The target was the flagella synthesis protein FlgN, from an unclassified Marinomonas.

Target sequence: MLPLIPVLKRNKELLELLLELLTQERVAFGSLNTQKIQEISDAKQSAIDELDQLGEKQHKILCKFGVINPRKPVPGAFKTWLSEQASDDDTRLLVEECEALLVECKGKNFANEKILNSVRRRNQAMLEILKGQNKKHRVYTASGDSRPISSKHIIGSA

Starting nanobody, numbered sequentially along the chain: QVQLVESGGGLVQAGGSLRLSCAASGFTGSIIEMRWYRQAPGKEREWVAAIRVSDGNTYYADSVKGRFTISRDNAKNTVYLQMNSLKPEDTAVYYCNVLERSEATGISAYWGQGTQVTVSA

All structures and binding outcomes here were predicted, with no affinity measurements behind them.

## Mutant 1: position 59

With lysine in place of Tyr59 in CDR2, the binder was far less likely to bind than the starting design, by the model. The tyrosine had rested against target Arg10 and hydrogen-bonded to target Glu13. No reliable pose emerged for the mutant. Lysine could in principle pair with the glutamate, but losing the ring and adding positive charge beside the arginine may have outweighed that.

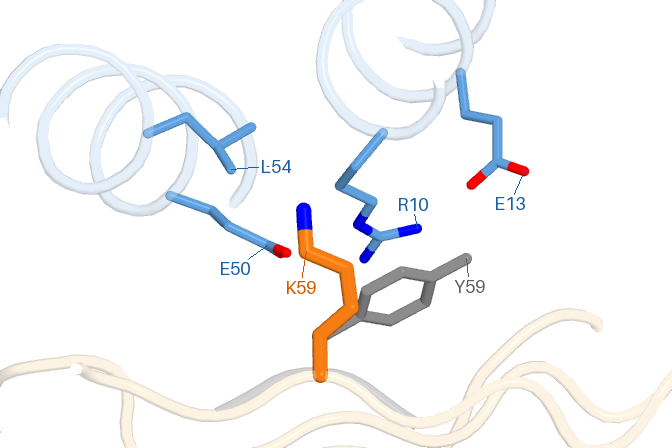
Lysine (orange) in place of Tyr59 (gray), overlaid on the earlier pose, with target Arg10, Glu13, Glu50 and Leu54 in blue. In every panel, a dashed line is a polar contact in that particular model; only those that persist from model to model count as bonds in the text.

## Mutant 2: positions 59, 106 and 107

Threonine in place of Tyr59, threonine in place of Gly106 and glutamine in place of Ile107 gave much lower predicted affinity than the start. In CDR3, Ile107 had lain against target Leu17, Glu20 and Leu21, its backbone hydrogen-bonded to target Gln24 and Lys36, which Gly106 only grazed. The model could not place this mutant with confidence. Polar glutamine probably suited the leucines poorly, though its effect was not isolated.

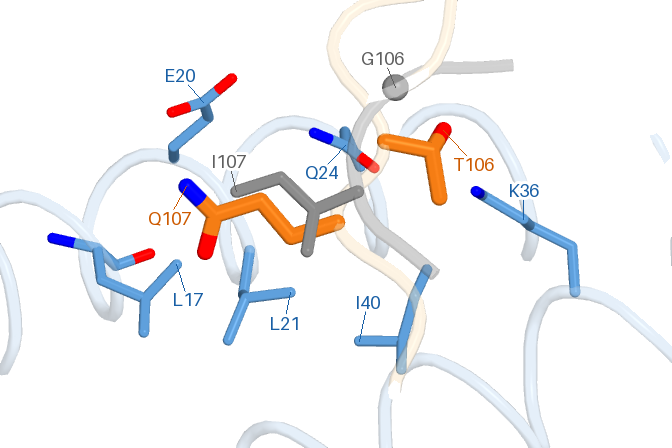
Glutamine in place of Ile107 and threonine in place of Gly106, overlaid on the earlier pose near target Leu17, Leu21, Gln24 and Lys36.

## Mutant 3: positions 31, 33 and 105

This mutant carried leucine in place of Ile31, phenylalanine in place of Glu33 and arginine in place of Thr105, and was expected to be a far weaker binder than the start. In CDR1, Ile31 had made no lasting contact, while Glu33 had formed a salt bridge with target Arg10. The backbone of Thr105 had hydrogen-bonded to target Lys36. The new pose was uncertain, leaving the missing bridge and an arginine near that lysine as possible causes.

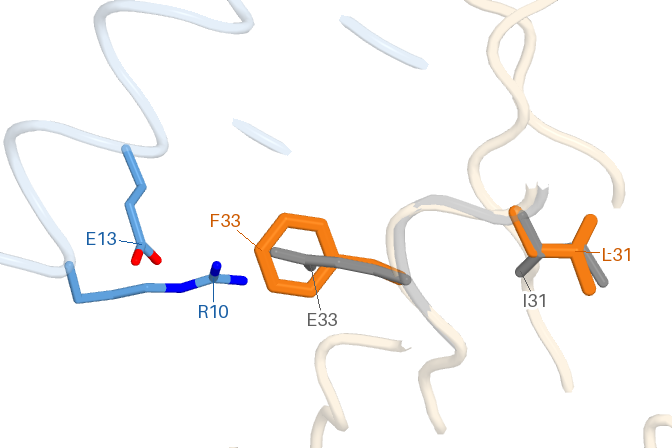
Phenylalanine in place of Glu33 and leucine in place of Ile31, overlaid on the earlier pose with target Arg10 and Glu13.

## Mutant 4: position 56

Aspartate in place of Gly56 left predicted affinity about the same. Neither residue made steady contact with the target from this CDR2 position, which probably explains the tolerance. The starting design remained the running best.

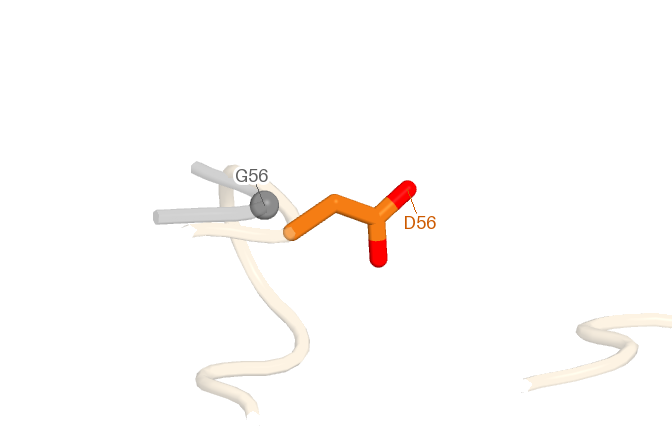
Aspartate in place of Gly56, with no target residue near enough to draw.

## Mutant 5: positions 33, 99 and 109

Lysine in place of Glu33, isoleucine in place of Leu99 and arginine in place of Ala109 made binding far less likely, by the model. In the running best, Leu99 and Ala109 of CDR3 touched target Leu17 and Ala43, respectively. The mutant had no dependable pose. Reversing the charge at 33 may have repelled target Arg10, and a long arginine may not have fitted where alanine had.

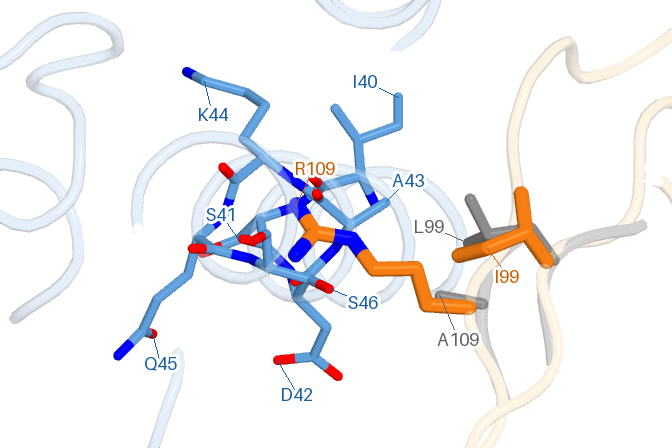
Arginine in place of Ala109 and isoleucine in place of Leu99, overlaid on the earlier pose beside target Ile40 through Ser46.

## Mutant 6: positions 52, 106 and 107

With alanine in place of Arg52, glutamate in place of Gly106 and phenylalanine in place of Ile107, predicted affinity was much lower than for the running best. Arg52 in CDR2 had formed a salt bridge with target Glu13, which alanine cannot do. Phenylalanine kept position 107 hydrophobic but may have been the wrong shape for target Leu17 and Leu21. Without a trustworthy pose, neither explanation could be checked.

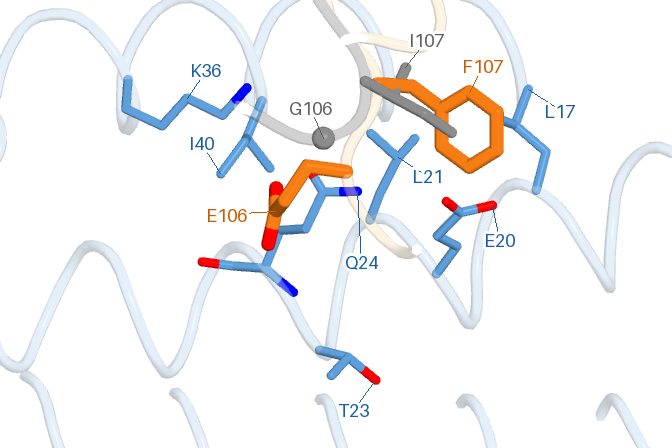
Phenylalanine in place of Ile107 and glutamate in place of Gly106, overlaid on the earlier pose near target Leu17, Glu20, Leu21 and Gln24.

## Mutant 7: position 107

Glutamate in place of Ile107 was expected to give a far weaker binder than the running best. This edit alone left the model unsure where the binder sat. It likely put a negative charge against target Leu17 and Leu21, where shedding water is costly, and next to the like charge of target Glu20.

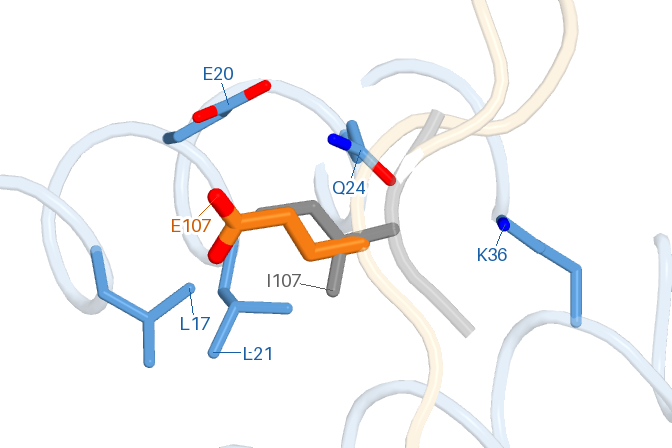
Glutamate in place of Ile107, overlaid on the earlier pose with target Leu17, Glu20, Leu21, Gln24 and Lys36.

## Mutant 8: position 59

The mutant with glutamine in place of Tyr59 was, by the model, much less likely to bind than the running best. No convincing pose was found. Glutamine is neutral and can hydrogen-bond, so charge could not explain both this result and the lysine one. Both edits removed the aromatic ring, suggesting that its contact with target Arg10 mattered.

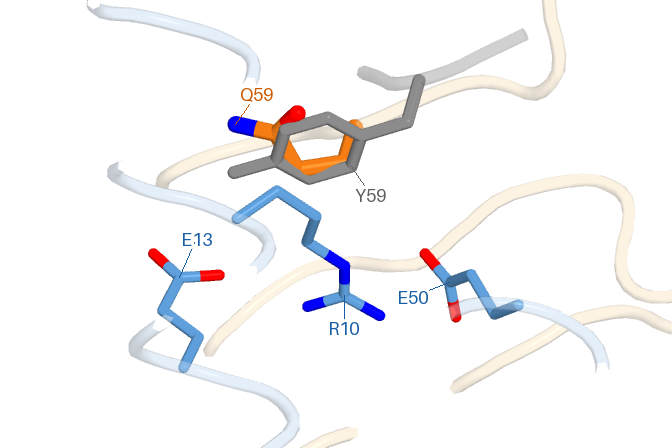
Glutamine in place of Tyr59, with target Arg10, Glu13 and Glu50.

## Mutant 9: positions 56, 99 and 109

Aspartate in place of Gly56, tryptophan in place of Leu99 and glycine in place of Ala109 gave higher predicted affinity, and all three were carried into the new running best. Where leucine had reached only target Leu17, tryptophan spread across Leu14, Leu17, Ala43, Ser46 and Ala47 and hydrogen-bonded to that serine. Gly109 traded alanine's contact with target Ala43 for a hydrogen bond between its backbone and that of target Glu39.

Elsewhere, binder Arg35 gained a salt bridge with target Glu50 and a hydrogen bond to the backbone of target Ser46. Binder Asn97 also bonded to Ser46, while binder Tyr37 lost its bond to that side chain. Asp56 still had no steady contact and had been neutral alone, so the gain probably came from one or both CDR3 edits.

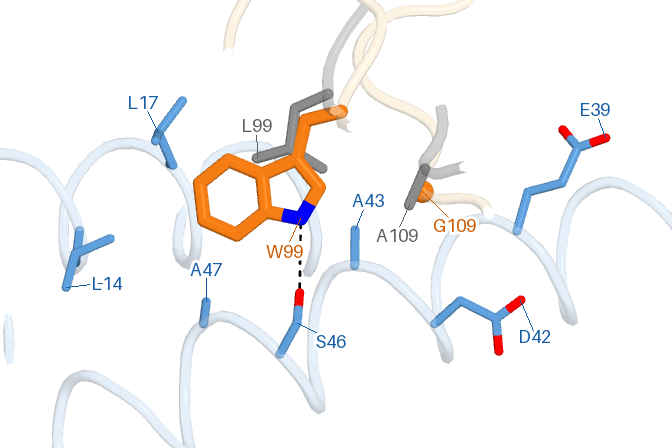
Tryptophan in place of Leu99 and glycine in place of Ala109, with target Leu14, Leu17, Glu39, Ala43 and Ser46.

## Mutant 10: positions 35, 107 and 108

Leucine in place of Arg35, tyrosine in place of Ile107 and histidine in place of Ser108 were expected to make a much weaker binder than the new running best. Leucine could not keep the polar links of Arg35 to target Ser46 and Glu50. Ser108 had hydrogen-bonded to target Lys36 and Glu39, and adjacent rings at 107 and 108 may have crowded that surface. The pose was too uncertain to say more.

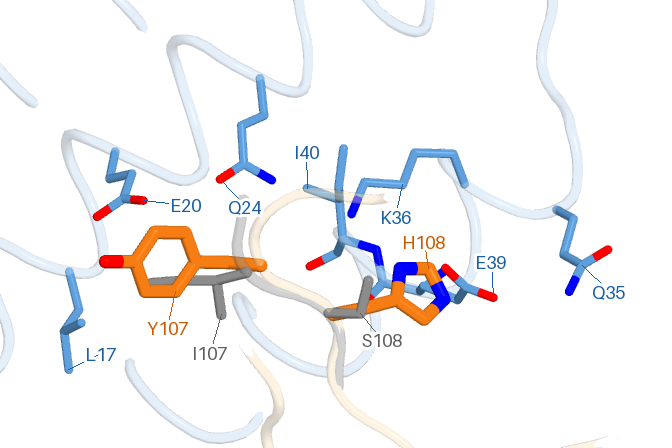
Tyrosine in place of Ile107 and histidine in place of Ser108, overlaid on the earlier pose near target Leu17, Glu20, Lys36 and Glu39.

## Mutant 11: positions 106, 107 and 108

With aspartate in place of Gly106, valine in place of Ile107 and methionine in place of Ser108, predicted affinity fell far below that of the running best. The binder took a different pose, with Val107 against target Lys79, Thr80 and Ser83 and its edited neighbours only brushing that patch. The altered loop apparently no longer suited the original site, although valine alone could not be blamed.

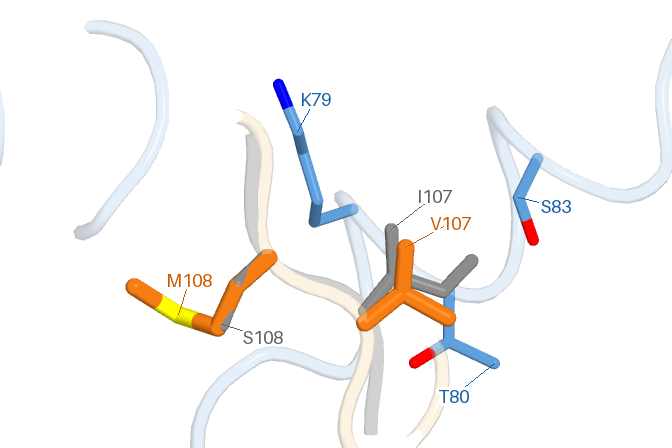
Valine in place of Ile107 and methionine in place of Ser108, with the old binder overlaid on the new pose at target Lys79, Thr80 and Ser83.

## Mutant 12: positions 59, 101 and 106

This mutant combined lysine in place of Tyr59, lysine in place of Arg101 and methionine in place of Gly106. By the model, it was far less likely to bind than the running best. Arg101 had formed a salt bridge with target Glu20, and no pose was firm enough to show whether lysine kept it. The edit at 59, which removed the ring beside target Arg10, had already been damaging alone and may have sufficed here.

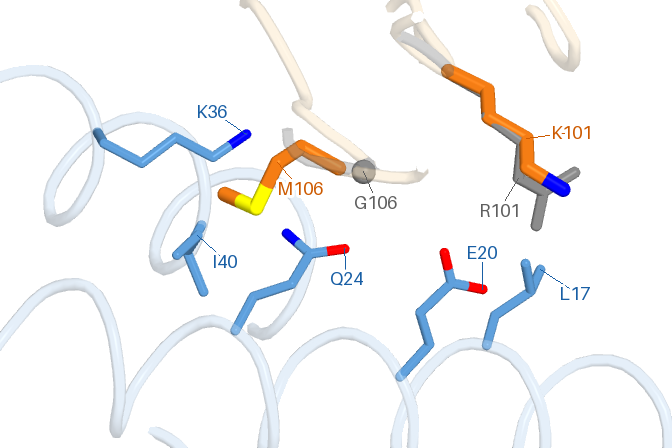
Methionine in place of Gly106 and lysine in place of Arg101, overlaid on the earlier pose near target Glu20, Gln24 and Lys36.

## Mutant 13: positions 32, 33 and 97

Valine in place of Ile32, arginine in place of Glu33 and alanine in place of Asn97 gave much lower predicted affinity than the running best. Ile32 had only skimmed target Leu17, whereas Glu33 had paired with target Arg10 and Asn97 had bonded to target Ser46. The mutant could not be reliably placed. Every mutant lacking Glu33 fared badly, consistent with a useful salt bridge, but each carried other edits.

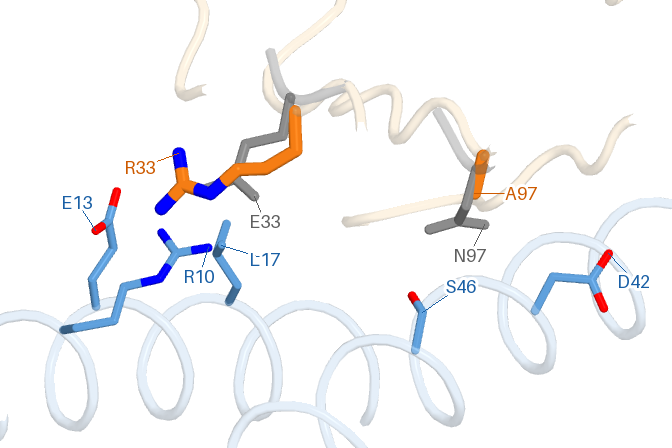
Arginine in place of Glu33 and alanine in place of Asn97, overlaid on the earlier pose with target Arg10, Glu13 and Ser46.

## Mutant 14: position 52

With alanine in place of Arg52, the design was expected to be a weaker binder than the running best. Alanine scarcely reached target Arg10 and Glu13. Binder Tyr37 regained a hydrogen bond to target Ser46, and binder Trp111 lost contact with it. Arginine's salt bridge and packing with Glu13 seemed worth more than any repulsion from Arg10.

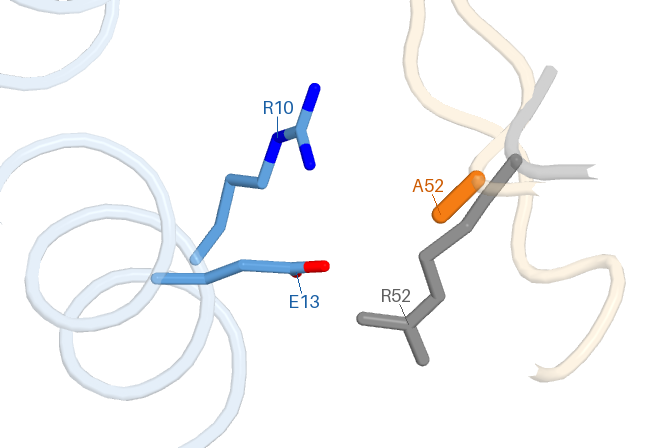
Alanine in place of Arg52, with target Arg10 and Glu13.

## Mutant 15: position 99

Phenylalanine in place of Trp99 made predicted affinity much higher, and this mutant became the running best. The smaller ring kept contact with target Leu17, Ala43 and Ser46 but gave up Leu14, Ala47 and the hydrogen bond to the serine. Binder Arg35 now lay against Ser46, and both it and binder Tyr37 gained hydrogen bonds to that side chain, while binder Trp111 lost touch with it. Phenylalanine may have covered the hydrophobic patch while leaving its neighbours room around the serine.

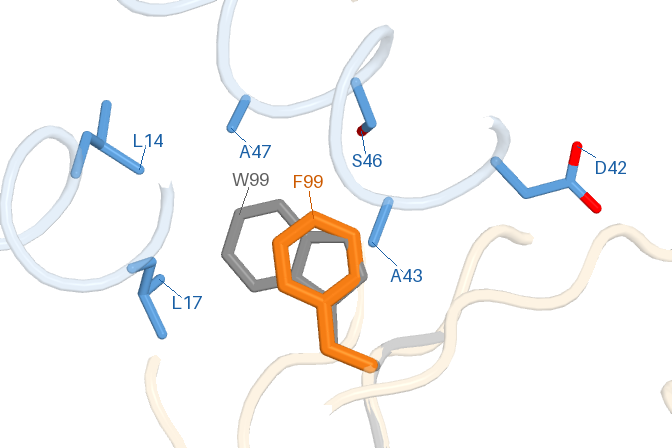
Phenylalanine in place of Trp99, with target Leu14, Leu17, Ala43, Ser46 and Ala47.

## Mutant 16: positions 52, 57 and 99

Lysine in place of Arg52, serine in place of Asn57 and tryptophan in place of Phe99 left the design about as likely to bind, by the model, and were not carried forward. Lys52 kept the salt bridge with target Glu13 without sitting near target Arg10, and position 57 made no stable contact before or after. Tryptophan recovered its wider contacts, as binder Arg35 and Tyr37 lost their bonds to the side chain of target Ser46.

Since tryptophan alone had been far behind phenylalanine, the other edits presumably compensated. Less repulsion at 52 was one possibility, but that edit was not isolated.

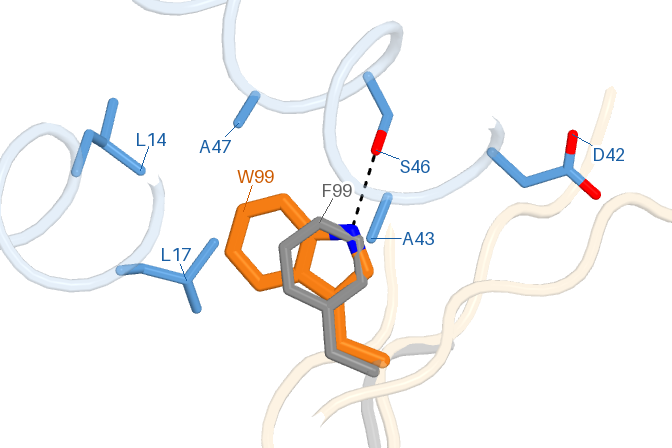
Tryptophan in place of Phe99, with target Leu14, Leu17, Ala43, Ser46 and Ala47.

## Mutant 17: positions 105, 106 and 109

Arginine in place of Thr105, alanine in place of Gly106 and asparagine in place of Gly109 were expected to yield a far weaker binder than the running best. Position 105 lost its backbone hydrogen bond to target Lys36 and only grazed target Glu20, while 106 stayed marginal. Asn109 leaned on target Ala43 instead of bonding to the backbone of target Glu39. Binder Arg35 also loosened its hold on target Ser46, and binder Tyr37 lost a hydrogen bond to target Asp49, suggesting that the disturbance spread beyond CDR3.

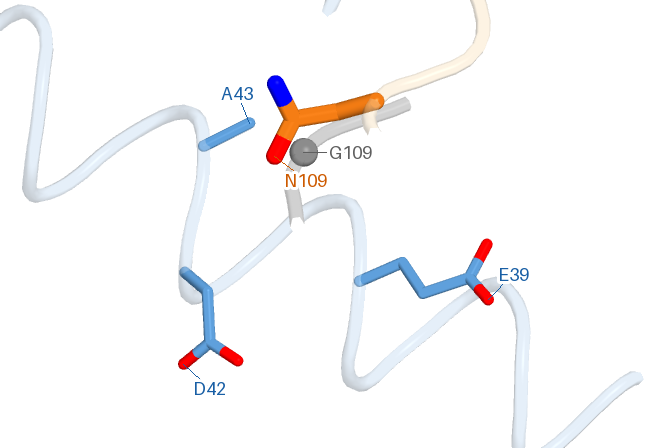
Asparagine in place of Gly109, with target Glu39, Asp42 and Ala43.

## What the predictions favored

The best design overall was mutant 15, with far higher predicted affinity than the start. It carried aspartate in place of Gly56, phenylalanine in place of Leu99 and glycine in place of Ala109.

Final sequence: QVQLVESGGGLVQAGGSLRLSCAASGFTGSIIEMRWYRQAPGKEREWVAAIRVSDDNTYYADSVKGRFTISRDNAKNTVYLQMNSLKPEDTAVYYCNVFERSEATGISGYWGQGTQVTVSA

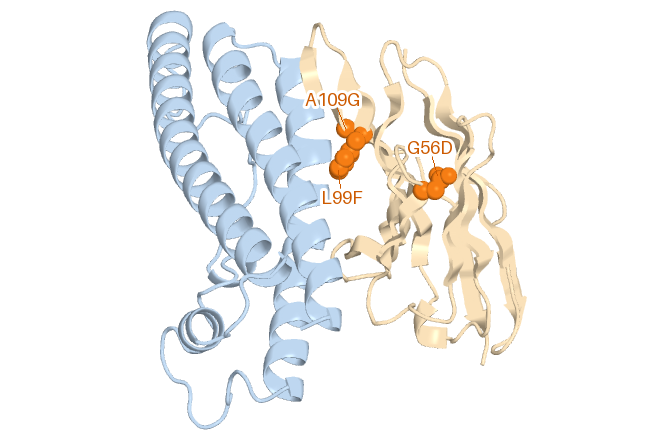
The final complex, with the target in pale blue, the binder in pale orange and side chains that differ from the start as orange spheres.

In CDR3, the predictions favored an aromatic residue at 99 against target Leu17, Ala43 and Ser46, with phenylalanine ahead of tryptophan when compared directly. They also favored isoleucine at 107 against target Leu17 and Leu21. Around it, the small residues Thr105, Gly106, Ser108 and Gly109 seemed to let the loop hydrogen-bond to target Gln24, Lys36 and Glu39.

Elsewhere, the favored binder kept the ring of Tyr59 against target Arg10 and offered Arg35, Tyr37 and Asn97 as hydrogen-bond partners for target Ser46. It matched charges, pairing Glu33 with target Arg10, Arg35 with target Glu50, arginine or possibly lysine at 52 with target Glu13, and Arg101 with target Glu20. Framework Trp47 and Asp62 also made contacts but were never varied, and position 56 appeared to matter little.

Single edits argued against lysine or glutamine at 59, glutamate at 107 and alanine at 52. Combined edits argued, less firmly, against losing the acid at 33 or adding bulk or charge between 105 and 109.